Student: Which surface of the target does this binder cover?

Tutor: A largely charged helical face near the N-terminus of tubulin-specific chaperone A from Schizosaccharomyces pombe. All structures and binding changes here are computed predictions rather than observations.

Student: The target sequence is: MSNTVRSLVIKTNVVKRIIKDVELAHIDINEAEKRVQSKIDNGEDSAEIEHQKFVLKKHLEALPDALVRLRNATNDLESISSDSAYEGTPELEQANEYLEKAKEVIEKEQTNFPTNGYH

The starting 65-residue minibinder, our first baseline, is: PTILEMQIITTEILIGITTAQLDAAGIKKEEDHSNPKEHDKEDQRLEEKLFALYDLLKALKIEHN

Predicted complex (target, then binder):
């Protein structure tokens, strides 16, 4: 496998990892939301409820960080994928698959976190 | 913490360690051009391990919820 094709695999795997981080962040947020609400409903100690709200806030903060990383990794992968030397390779097929998945994730998350930056 | 919670924590730690090993392998590959096939094999091994750990973590978190 040439170093050029290996670079495509590495960058595809970076995108794939960040997509998994976003998925796990959503699982963590859902669990933390349920835990906060359950503790409120059960009348638990206010200090414990505040601690769980802090945990929830920590998980919520992980999503914007992951989305910035995903945009950067997607742009990087897209940039190198334009080289005609990759044409017809299975590595390019995988890269294009994850580019599509990443763009779908970014678009979905923008409706939840609608921050529009100017350049 | 429960046994399941300890499994989740351990898996998260292993993901962090494996990610750091991949970063270090990339640095060694950049510094040592004399053995590129050996570096590619190590990277592939670490990547396969990493994604297996991510799959395990997802399964554990779903079970925990």
């Amino acid at each position: 496998m040439s170093n050029t094709v290996r670079s495509l695999v590495i960058k595809t795997n970076v995108v794939k990892r960040i997509i998994k981080d976003v998925e796990l962040a959503h699982i963590d947020i859902n669990e933390a939301e349920k835990r906060v609400q359950s503790k409120i409903d059960n009348g638990e100690d206010s200090a414990e409820i505040e601690h769980q709200k802090f945990v929830l806030k920590k998980h919520l903060e992980a999503l914007p960080d992951a989305l910035v990383r995903l945009r950067n990794a997607t742009n990087d992968l897209e940039s190198i994928s334009s080289d005609s030397a990759y044409e017809g390779t299975p590595e390019l097929e995988q890269a294009n698959e994850y580019l599509e998945k990443a763009k779908e994730v970014i678009e979905k998350e923008q409706t939840n976190f609608p921050t529009n930056g100017y350049h | 913490p429960t046994i399941l919670e300890m499994q989740i924590i351990t898996t998260e730690i292993l993901i962090g360690i494996t990610t750091a090993q991949l970063d270090a392998a990339g640095i060694k590959k950049e510094e040592d051009h004399s053995n590129p096939k050996e570096h590619d094999k190590e990277d592939q091994r670490l990547e396969e391990k990493l994604f297996a750990l991510y799959d395990l973590l997802k399964a554990l978190k779903i079970e925990h919820n």

Is the predicted effect of F51D on affinity positive, negative, or null?

Tutor: Negative, so the baseline stays. Position 51 lies in the binder's second helix, but neither design docks reliably, so contacts offer no explanation.

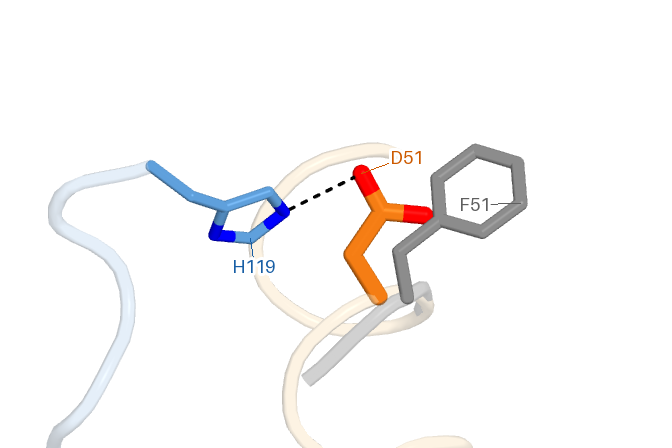
F51D with target H119; close-ups show old side chains in gray, new ones in orange and target residues in blue. In every panel, a dashed line is a polar contact in that particular model; the text follows the consensus of the predictions, so the two can differ.

Student: Is K58I modelled as a stronger or weaker binder than the baseline?

Tutor: Neither, so it is set aside. The design does gain a defined placement, with I58 in the second helix against target K20, E23 and L24.

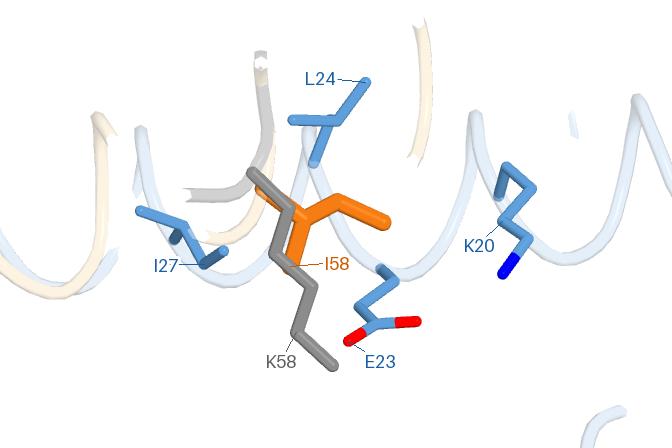
K58I with target K20, E23, L24 and I27.

Student: What does D43I/F51D do to predicted affinity?

Tutor: Raises it greatly, giving a new baseline. The second helix now docks, with I43 against target I10 and D51 forming salt bridges to target K16 and K20. Since F51D alone hurts, the aspartate may help only once a hydrophobic residue at 43 seats the helix, though D43I is not tested alone.

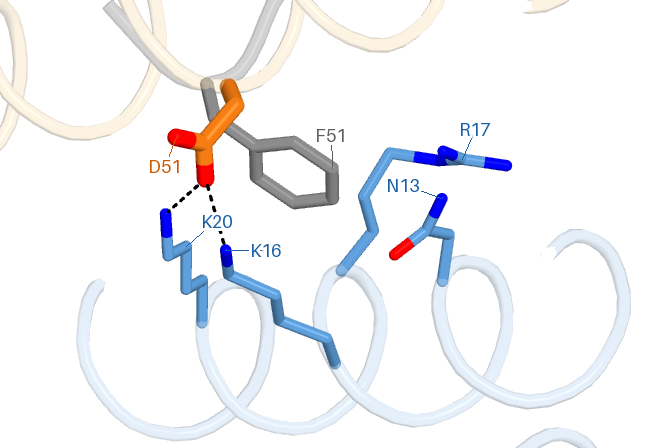
F51D with target N13, K16, R17 and K20.

Student: What would you expect K58I to do to binding on this baseline?

Tutor: Probably weaken it, so K58 stays. Its salt bridge to target E23 gives way to packing against K20, E23 and L24. Binder I62 gains a contact, but I43 and E47 lose packing. The charge pair seems to matter once the helix is seated.

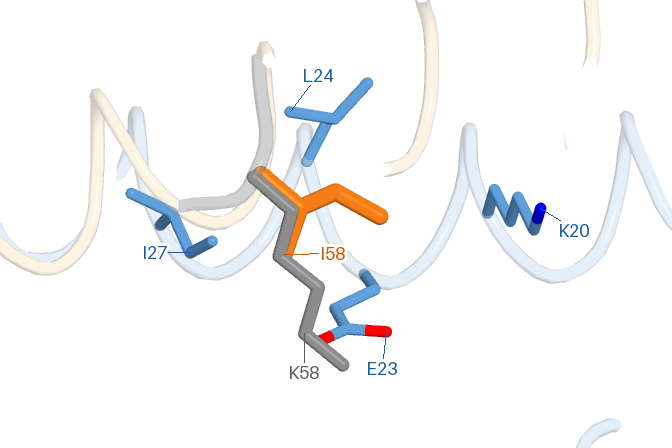
K58I beside target K20, E23, L24 and I27.

Student: Is the computed effect of D40Q/Y54H positive, negative, or null?

Tutor: Strongly negative. In the baseline's second helix, D40 rests against target R6, while Y54 lies across K20, D21 and L24 and hydrogen-bonds to D21. Afterwards there is no reliable placement, and neither replacement can be blamed separately.

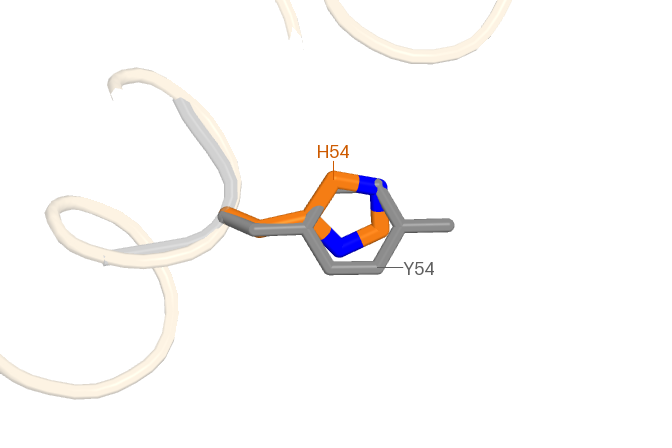
Y54H, with the old binder overlaid on the new pose.

Student: Is G26I predicted to bind more strongly or more weakly?

Tutor: More strongly, and it is carried forward. This first-helix glycine has no steady target contact, whereas isoleucine grazes target I10. A little hydrophobic cover may help, as may a stiffer helix.

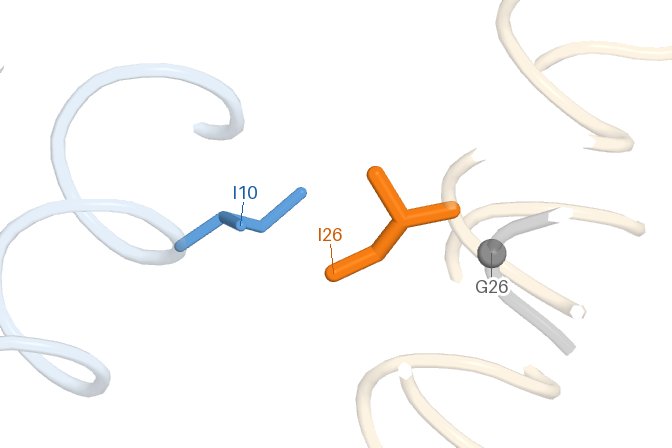
G26I with target I10.

Student: What does D51E do to modelled affinity?

Tutor: Lowers it sharply. D51 bridges to target K16 and K20, whereas the glutamate design has no dependable docking. The charge is unchanged, so the extra methylene presumably spoils the geometry.

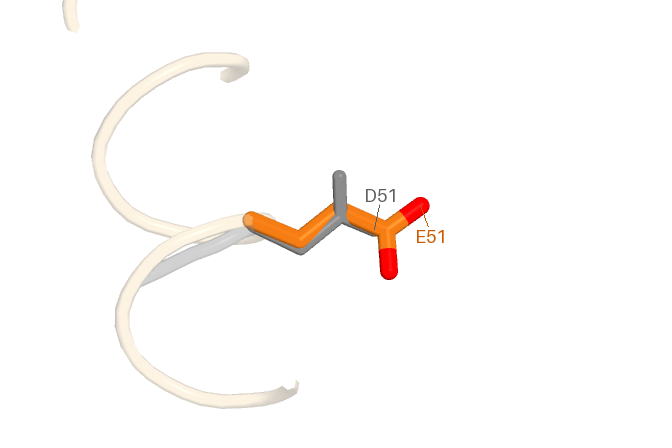
D51E, with the old binder overlaid on the new pose.

Student: What would you expect from K29A, if anything?

Tutor: Probably stronger binding, and it joins the baseline. In the first helix, K29 skims target R6, S7 and I10; alanine only brushes R6. Binder D40 takes over from E47 in a salt bridge to R6, while I43 loses its packing on I10. Removing a positive charge near that arginine plausibly relieves repulsion.

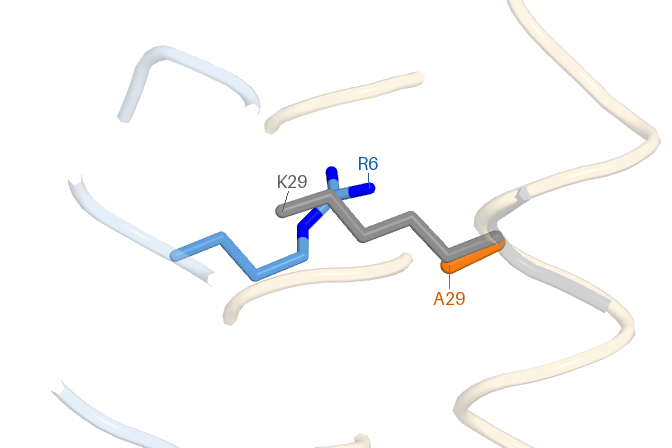
K29A with target R6, the old binder overlaid on the new pose.

Student: Is E47D positive, negative, or null for predicted affinity?

Tutor: Null, so E47 remains. Both second-helix acids touch and hydrogen-bond to target N13. Aspartate adds salt bridges to target K16 and R17, but binder Y54 and K61 lose some packing, perhaps cancelling the gain.

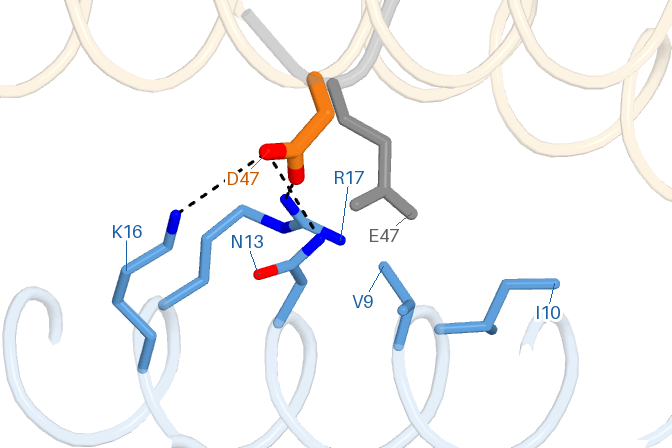
E47D with target N13, K16 and R17.

Student: Is P36Y/K61N a stronger or weaker binder in the model?

Tutor: Much weaker. In the baseline's second helix, P36 only grazes target R6, while K61 lies against target D28 and forms a salt bridge with it. The new design lacks a reliable placement. Losing that bridge could contribute, but so could the bulky tyrosine.

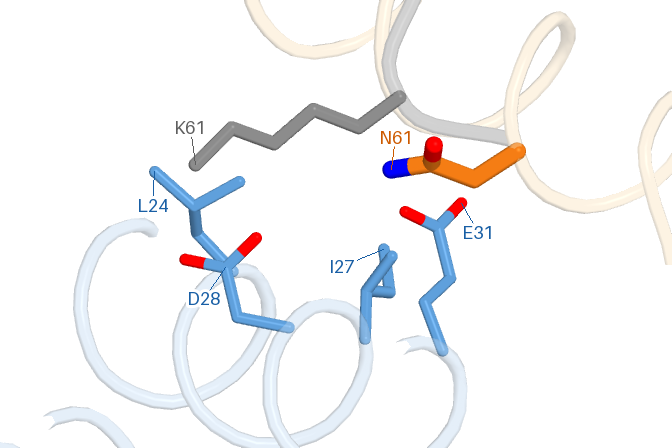
K61N with target L24, I27, D28 and E31.

Student: What does A29D do to computed affinity?

Tutor: Lowers it. A light touch on target R6 becomes a salt bridge, and nearby packing grows, but binder D51 loses its bridge to K20 and binder H64 loses contact with E31. The local gain may shift the binder at the expense of distant contacts.

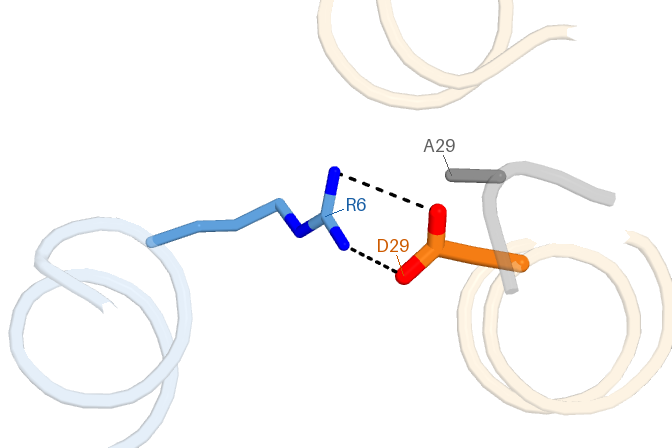
A29D with target R6.

Student: How would you expect I43F/K61N to affect binding?

Tutor: Probably weaken it greatly. Beforehand, I43 lightly touches target R6 and I10, and K61 pairs with D28; afterwards, docking is uncertain. Both designs containing K61N fare badly, which casts suspicion on it without isolating it.

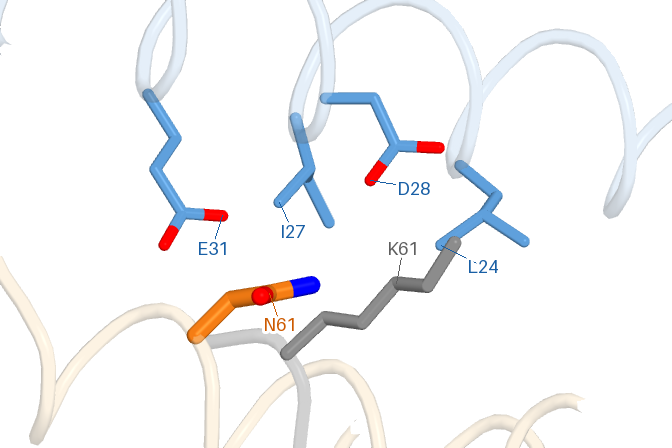
K61N beside target L24, I27, D28 and E31.

Student: Is the predicted effect of N65Y positive, negative, or null?

Tutor: Null, leaving the baseline unchanged. In the binder's terminal loop, N65 rests on target E31. Tyrosine keeps that contact, reaches I27 and hydrogen-bonds to D28. Binder I43 and K58 also gain packing, but D51 loses target K20 and H64 loses target E31, so the changes may balance.

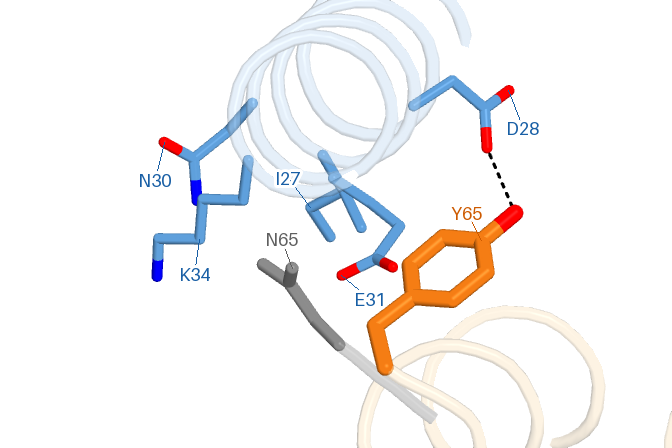
N65Y with target I27, D28, N30, E31 and K34.

Student: Should Y54W be a stronger or weaker binder than the baseline?

Tutor: Far weaker, by prediction. Tyrosine lies across target R17, K20, D21 and L24; tryptophan keeps the hydrogen bond to D21 but packs only against K20. Despite some gains elsewhere, binder D51, L57 and K61 lose contacts, suggesting that the larger ring fits poorly.

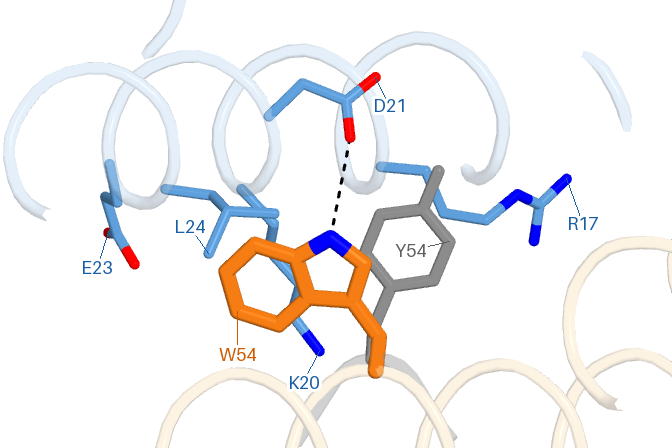
Y54W with target R17, K20, D21, E23 and L24.

Student: Which design comes out best overall?

Tutor: The one carrying G26I/K29A/D43I/F51D, predicted to bind far better than the start, with a confidently modelled interface. Its sequence is: PTILEMQIITTEILIGITTAQLDAAIIKAEEDHSNPKEHDKEIQRLEEKLDALYDLLKALKIEHN

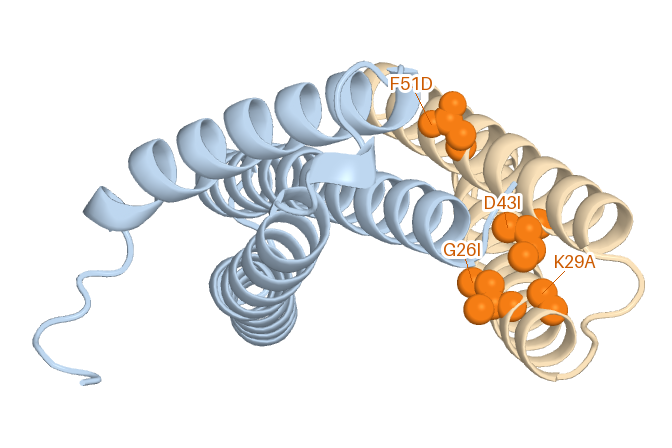
The final complex, with the target pale blue, the binder pale orange and side chains that differ from the start as orange spheres.

Student: So what does this target want from a binder?

Tutor: The predictions favor a long helix whose charges complement the target's. Binder acids meet the basic stretch: D40 pairs with R6, D51 with K16 and K20, and D55 with K20. Further along, binder K58 and K61 meet the acidic E23 and D28. Position 47 accepts either acid for hydrogen bonding to target N13.

For packing, they favor tyrosine at 54, with binder L50, L57 and I62 against target R17, L24 and I27 respectively. Near target I10 and R6, they favor isoleucine at 26, alanine over lysine or aspartate at 29, and isoleucine at 43 in combination with D51.

They disfavor lengthening D51, enlarging Y54, or trading the K58 salt bridge for hydrophobic contact. Added contacts bring no predicted benefit in the designs that also loosen the central ones made by D51 or Y54.